# An antibody Fv against a Sporosarcina antibiotic biosynthesis monooxygenase

An aspartate in the C-terminal tail of the target, an antibiotic biosynthesis monooxygenase from Sporosarcina, faces two of the antibody's heavy-chain loops at once. Every structure and outcome here reflects how a prediction model sees the interface, and none comes from an experiment.

Target sequence: MNIYMTTGTFEFMEKIKEKHKSESIFLMNGSGHTLLLHETNGASIFQTPRKYEVAGSFGNLTEPGFFAMDNVAVTDEGKPIFEHQYKELGEKLQNMPGFIAYRLLRPIGSDTYTLLTEWTDKRLYEVWHNSPGNKLSNTMNFKDAGGATQHIFSSAPYTAHYKTPVDEV

Starting Fv: VH: EVQLVQSGAEVKKPGESLNISCKASGYTFTYRRIAWVRQLPGKGLEWMGIIGPSSGKTRYSPSFQGQVTISADKSISTAYLQWRSLKASDSAVYYCARNIYKSFGLELWGRGTLVTVSS VL: QSVLTQPPSVSGAPGQRVTISCAGSSSNNIGGMDVYWYQQLPGTAPKLLIYGDKPYDSGVPDRFSGSKSGTSASLAITGLQAEDEADYYCQSRENPDSPLTVFGTGTKVTVL

A model of the two together, with the target as the first chain:
Amino acid sequence: MNIYMTTGTFEFMEKIKEKHKSESIFLMNGSGHTLLLHETNGASIFQTPRKYEVAGSFGNLTEPGFFAMDNVAVTDEGKPIFEHQYKELGEKLQNMPGFIAYRLLRPIGSDTYTLLTEWTDKRLYEVWHNSPGNKLSNTMNFKDAGGATQHIFSSAPYTAHYKTPVDEV
Amino acid sequence: EVQLVQSGAEVKKPGESLNISCKASGYTFTYRRIAWVRQLPGKGLEWMGIIGPSSGKTRYSPSFQGQVTISADKSISTAYLQWRSLKASDSAVYYCARNIYKSFGLELWGRGTLVTVSS
Amino acid sequence: QSVLTQPPSVSGAPGQRVTISCAGSSSNNIGGMDVYWYQQLPGTAPKLLIYGDKPYDSGVPDRFSGSKSGTSASLAITGLQAEDEADYYCQSRENPDSPLTVFGTGTKVTVL
């Protein structure tokens, strides 16, 4: 199972999605652009996608939704440790109000993993994200009870937020 | 192909109710707003109102406020224009049209539904 | 309510330039808002022609253009052709904060 991503204007991304109606494609707005996410066992439909292998999965991606992408550049040595820590994050979130789906995205041809979570809306994501003891918000310091801090990140992590577009009156 | 498919022509009597439909296909219905436009015989275009299909929120031109109801059923990607009691002056062609994203231009039009109200 | 006033008709010979004005009833409304132009061929649904000053998409000939000047907008057709014989409507928002829009009164273009 792979995930491919591309970005552009809303109208251009919508036309790509419309052209490939049989594919599992999710369109979302955020960070000043429109992103398409293509989930498939086959080849990318995009010309120059960001490419990922799904290394962990919970639930089914759907529209509409709120999507949080935590992008984490991981050293080669750190990859097994990072994946072990986050492979089952979706199972840990399964009872959180508003949680829909999780994907741990292993980069192909780069060093930046994406932790993708999908929620019914931004407010419920923020309730979880800002809760005491939320380990995801603390992933920048890769330390748990009884463990030493390990620096497996090759650059500063960053988060992008997206949501399914809704053009309201 | 991306299209709006409107229900067929209607012949009605004054006082009857009517519900005409506009089915979206080839795109995600909830991404875009839908407007309704009236054209009286031999006359120009009149903007009637608009709906956001995700929320069902509507706004109407003052001339049409209270005269018609605009609604949507997102489970079947369909918008509706409804009358409780038709008048002969409602005889017209009615168009549904999709707005440009975050804009007010009407980029995609149905073929229109001819409504004839006569006794 | 707001009204966008257009001339009832304009005419021109093939190859000529014609213009269609669109004037708001309020002095400043149209100049601060986007203007859209539609072509309605006889017996057909309207088609979006102009968004701002340019053809909406590649299916619209580049001989169509739009402009704004103060409280009015204008549609220009250069190199007038027989197939341009149609009704033309402008549209704008009622005001910058309103989700409501209004059409112009319509202009019939006749090709002589």

Numbering is sequential along each chain. The aspartate is target D167, in an acidic tail running through E168 and V169. The site also includes a helix bearing target F10, E14, K17 and E18, strand residues L27 and N29, and a loop with E63 and P64. The heavy chain supplies nearly all the contacts. Each mutant is built on the running best and compared with it.

## 1. Heavy K102Y

The mutation K to Y at heavy position 102, in CDR-H3, is disfavored by the calculation. The backbone hydrogen bond to target D167 survives, and the new ring adds packing against that aspartate. An aromatic ring may simply be a poor neighbor for the carboxylate, though the contacts show no clear cause.

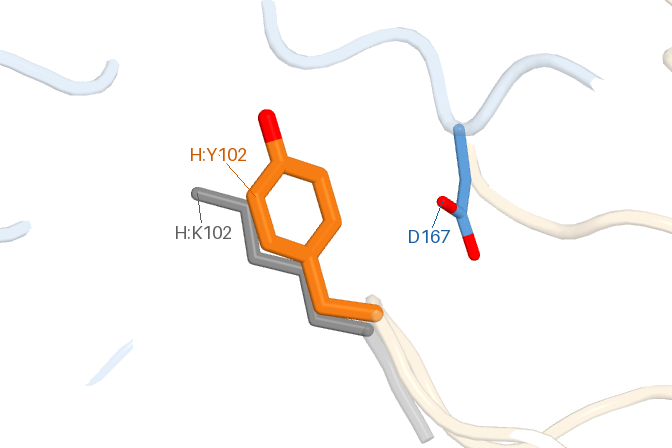
Heavy K102Y beside target D167, with the old side chain gray, the new one orange and target residues blue. In every panel, a dashed line is a polar contact in that particular model; the text counts only contacts that most of the models share.

## 2. Heavy Y101P

The calculation disfavors Y to P at heavy position 101, also in CDR-H3. Tyrosine lies against target F10, P165 and D167 and hydrogen bonds to N29, whereas proline only grazes D167. CDR-H1 contacts shift too: heavy T28 gains hydrogen bonds to target E14 and E18, while heavy Y27 leaves E18 and heavy Y31 loses its bond to K17. Proline probably lacks the reach to replace the tyrosine.

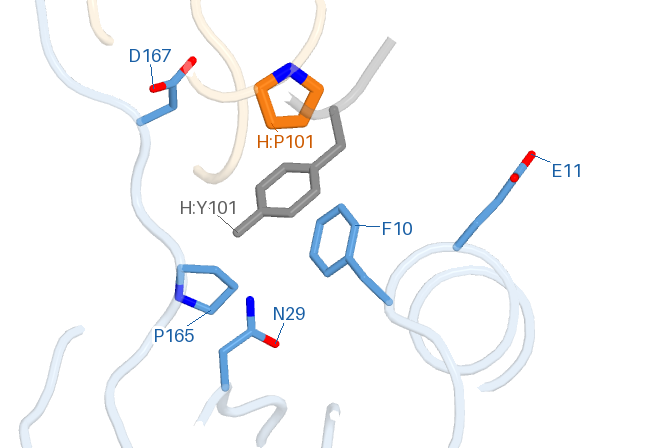
Heavy Y101P with target F10, E11, N29, P165 and D167.

## 3. Heavy Y101E

Y to E at heavy position 101 is disfavored by the calculation. Glutamate still touches target F10, but the other tyrosine contacts disappear. Heavy S55 gains a backbone hydrogen bond to target E168, and heavy S54 leaves V166. Both replacements remove the ring and its hydroxyl, the likely shared cause, and glutamate also brings negative charge to an acidic surface.

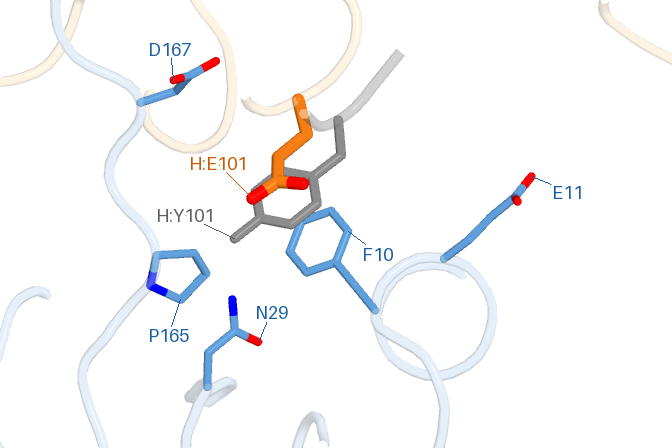
Heavy Y101E with target F10, E11, N29, P165 and D167.

## 4. Heavy K102G

With K to G at heavy position 102, the calculation shows no preference. Glycine makes the same backbone hydrogen bond to target D167. The lysine side chain thus seems dispensable, which suggests that the tyrosine mutant suffered from added bulk more than from lost charge.

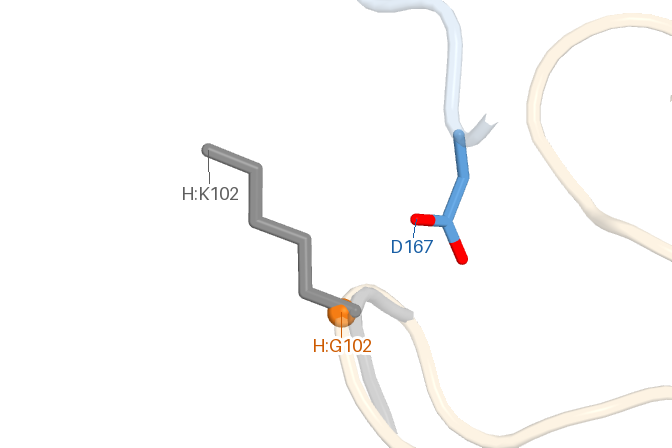
Heavy K102G beside target D167.

## 5. Heavy G52A

G to A at heavy position 52, in CDR-H2, is favored by the calculation. Glycine only skims target D167, E168 and V169, while alanine rests against E168. Its methyl group plausibly fills a small gap beside the tail. This mutant becomes the running best.

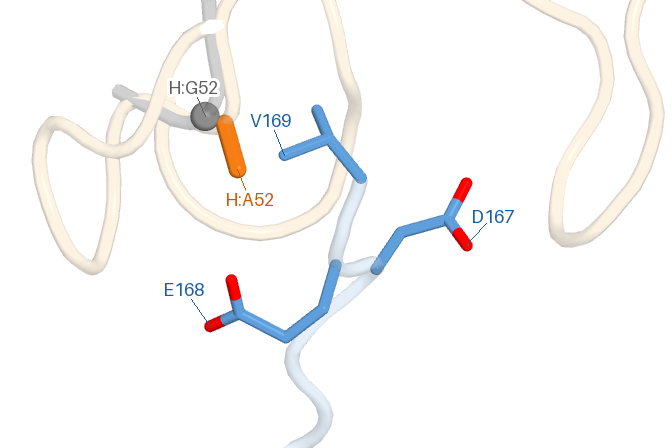
Heavy G52A with target D167, E168 and V169.

## 6. Light M33V

The calculation is indifferent to M to V at light position 33, in CDR-L1. Neither side chain keeps a consistent contact with the target, so the swap has little to act on. Methionine stays.

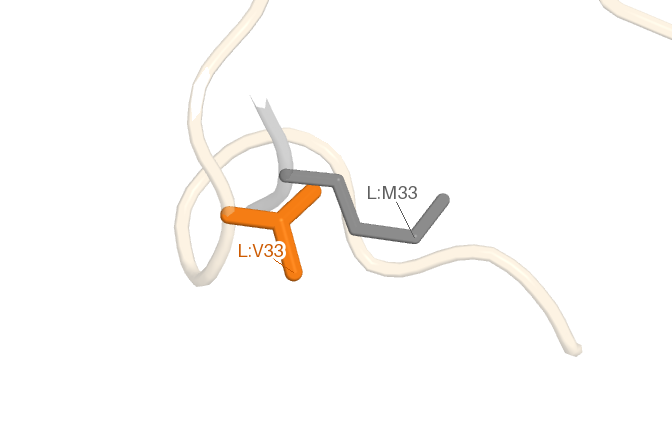
Light M33V, with no target residue near enough to be drawn.

## 7. Heavy T58N

T to N at heavy position 58, in CDR-H2, is neither favored nor disfavored. Both small polar residues merely brush target V169. Heavy E107 comes near the like-charged target E11, with no evident net cost. The mutation is not kept.

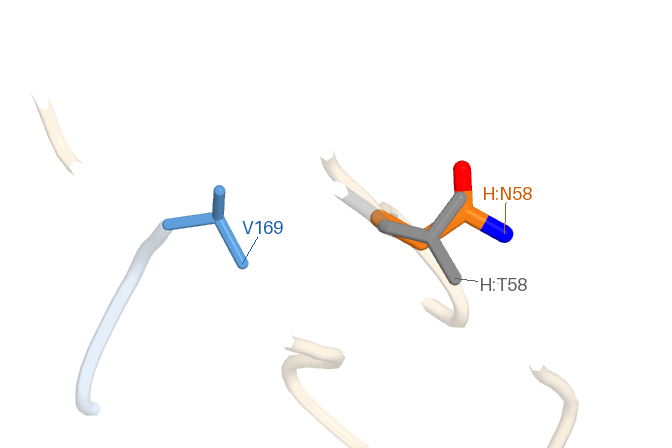
Heavy T58N near target V169.

## 8. Heavy I51V

Changing I to V at heavy position 51 leaves the calculation's verdict about the same. This CDR-H2 residue hardly reaches target V169 in either form, so trimming one carbon removes little from the interface. Isoleucine remains.

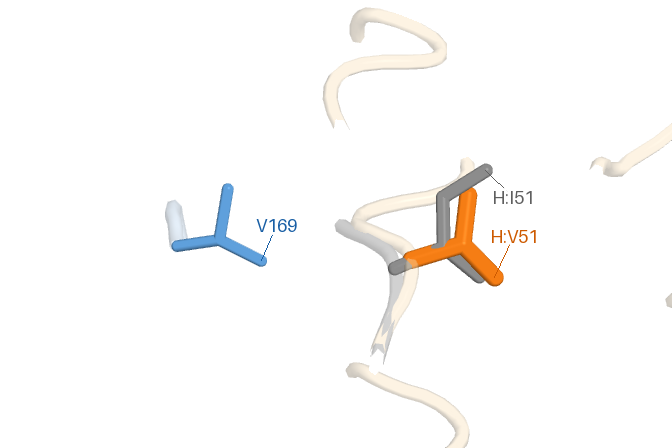
Heavy I51V near target V169.

## 9. Heavy G26E

For G to E at heavy position 26, in CDR-H1, the calculation finds little difference. Glycine lies at the fringe of target E18 and K21, and the mutant forms a backbone hydrogen bond to K21. No salt bridge appears despite the opposite charges, and the running best is unchanged.

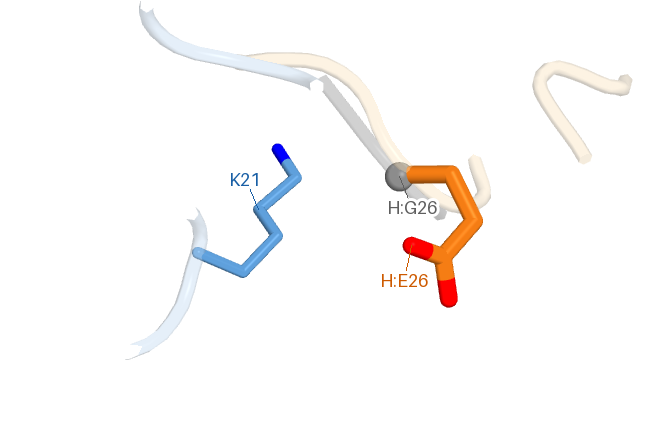
Heavy G26E beside target K21.

## 10. Heavy T30I

The calculation favors T to I at heavy position 30, in CDR-H1. Threonine makes only glancing contact with target P165, whereas isoleucine settles against E63 and P64. The larger nonpolar side chain likely suits the proline ring and the glutamate's aliphatic stem. Nearby, heavy T28 gains a hydrogen bond to target K17, and heavy Y31 bonds backbone to backbone with D167, so a better-seated loop may contribute. The running best now carries heavy A52 and I30.

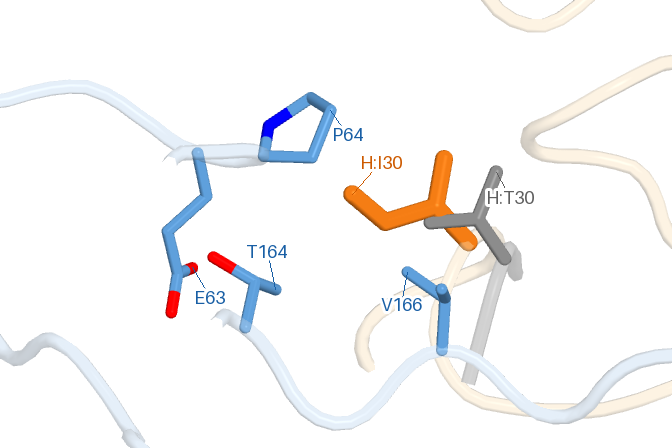
Heavy T30I with target E63, P64, T164 and V166.

## 11. Heavy S54A

S to A at heavy position 54, in CDR-H2, comes out level in the calculation. Alanine lies against target V166 just as serine does, suggesting that the hydroxyl adds little. Serine is retained.

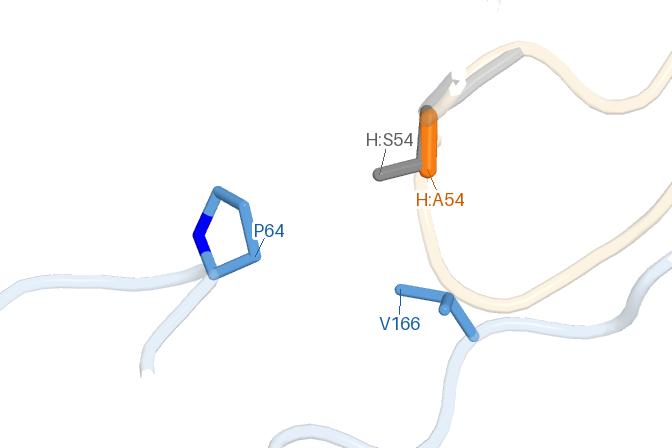
Heavy S54A with target P64 and V166.

## 12. Heavy A52H

A to H at heavy position 52 is disfavored by the calculation. In the running best, alanine nestles against target E168 and V169, and histidine trades this for a hydrogen bond to the D167 backbone. Also lost are the bonds from heavy T28 to target K17 and from heavy Y31 to D167, along with the heavy S54 contact on V166. The space appears to fit a methyl group but not a ring.

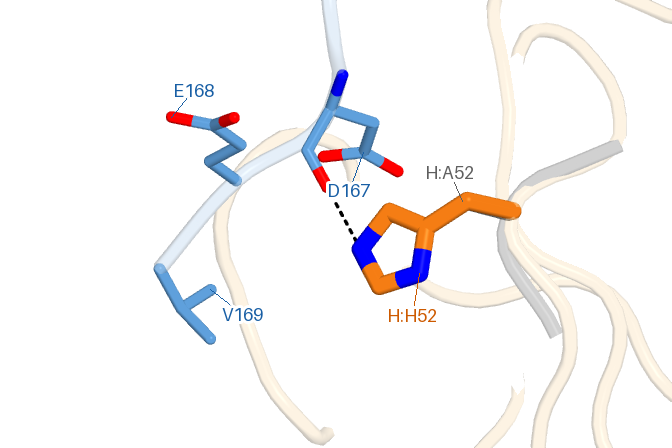
Heavy A52H with target D167, E168 and V169.

## 13. Heavy T28V

The calculation disfavors T to V at heavy position 28, in CDR-H1. Valine has a similar shape but no hydroxyl, and the hydrogen bond to target K17 gives way to packing on E14 and K17 and a backbone bond to E14. Heavy Y31 gains contact with target E14, but heavy Y27 leaves E18, heavy I30 leaves E63 and P64, and heavy K102 nears the like-charged target K163. The hydroxyl may help hold the loop in position.

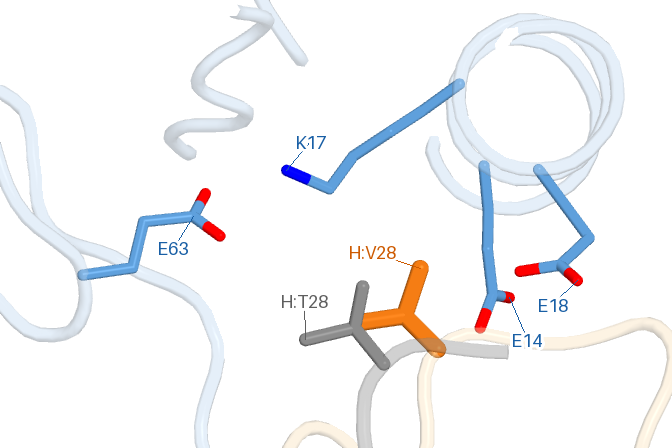
Heavy T28V with target E14, K17, E18 and E63.

## 14. Heavy T28N

T to N at heavy position 28 is disfavored by the calculation as well. Asparagine is polar, but it hydrogen bonds to target E63 instead of K17. New packing of heavy V2 on target E18 and heavy Y31 on E14 does not compensate. Both replacements lose threonine's bond to K17, which suggests that this particular pairing matters more than polarity alone.

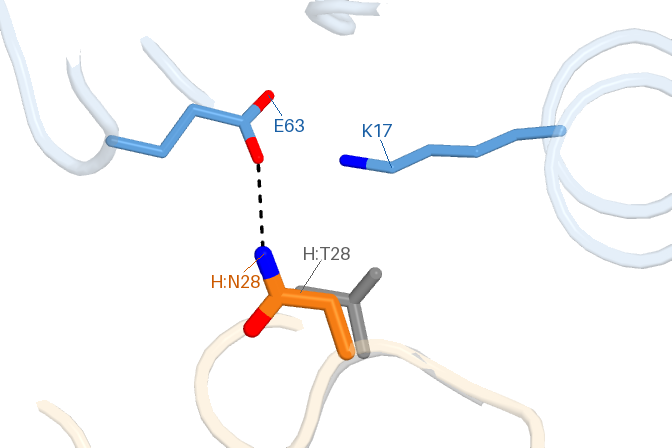
Heavy T28N with target K17 and E63.

## 15. Heavy R33H

R to H at heavy position 33, in CDR-H1, is strongly disfavored by the calculation. Arginine stretches along target D167, E168 and V169 and forms a salt bridge with D167. Histidine, shorter and mostly neutral, still touches D167 and V169 and bonds to the D167 backbone, but the salt bridge is gone.

Heavy S55 gains a hydrogen bond to target E168, while heavy Y31 loses its backbone bond to D167, heavy R32 leaves F10 and heavy A52 leaves E168. Arginine's charge and length probably anchor the tail for its neighbors.

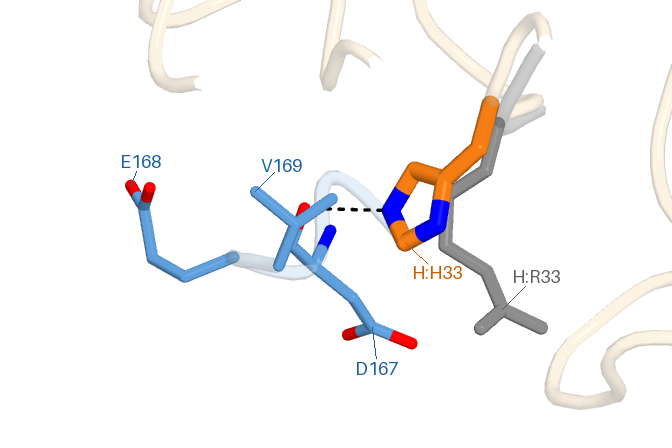
Heavy R33H with target D167, E168 and V169.

## 16. Heavy G26Q

The calculation treats G to Q at heavy position 26 as roughly neutral. Glutamine adds packing and a hydrogen bond to target K21, and heavy V2 touches E18. As with glutamate, extra contact at this rim brings no clear gain, perhaps because water competes for exposed polar groups. Glycine stays.

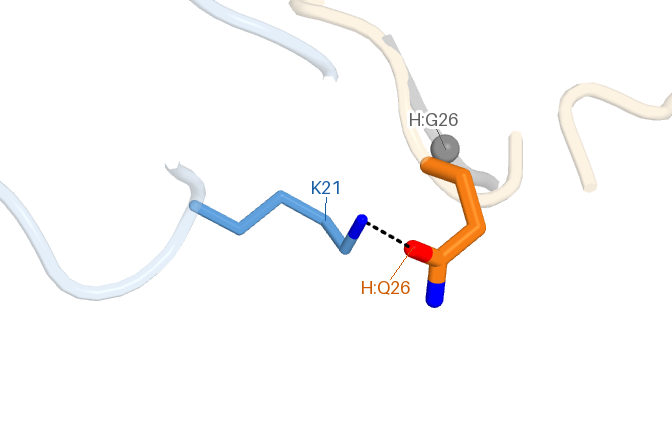
Heavy G26Q beside target K21.

## The final design

The overall best is mutant 10, which combines G to A at heavy position 52 with T to I at heavy position 30. The calculation strongly favors it over the start and models its interface with confidence.

Final Fv: VH: EVQLVQSGAEVKKPGESLNISCKASGYTFIYRRIAWVRQLPGKGLEWMGIIAPSSGKTRYSPSFQGQVTISADKSISTAYLQWRSLKASDSAVYYCARNIYKSFGLELWGRGTLVTVSS VL: QSVLTQPPSVSGAPGQRVTISCAGSSSNNIGGMDVYWYQQLPGTAPKLLIYGDKPYDSGVPDRFSGSKSGTSASLAITGLQAEDEADYYCQSRENPDSPLTVFGTGTKVTVL

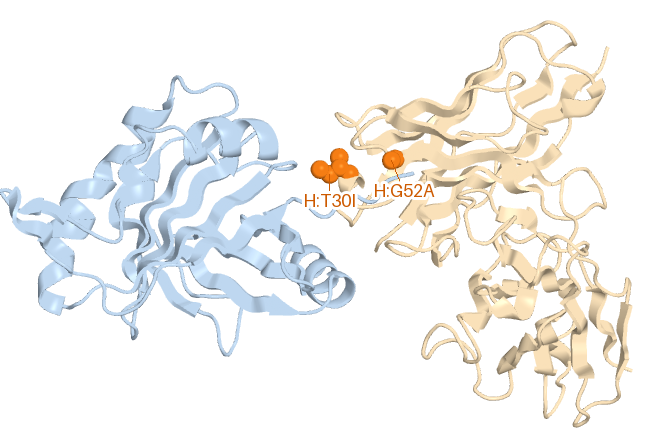
The final complex, with the target pale blue, the binder pale orange and side chains that differ from the start as orange spheres.

## What this target wants

The predictions favor a long, positive side chain at heavy 33, where arginine pairs with target D167, and a tyrosine at heavy 101 to cover target F10 and P165 while bonding to N29. Heavy Y31 and R32, the latter salt-bridged to target E14, also carry modelled contacts but are untested.

Around this core, the calculation prefers close nonpolar fits: alanine at heavy 52 against target E168 and V169, and isoleucine at heavy 30 against target E63 and P64. At heavy 28 it prefers threonine, which bonds to target K17.

The predictions argue against replacing heavy R33, Y101 or T28 with the residues tried, and against bulky rings at heavy 52 or 102. The mutations tried at heavy 26, 51, 54 and 58 and light 33 make little predicted difference, even when they add a hydrogen bond.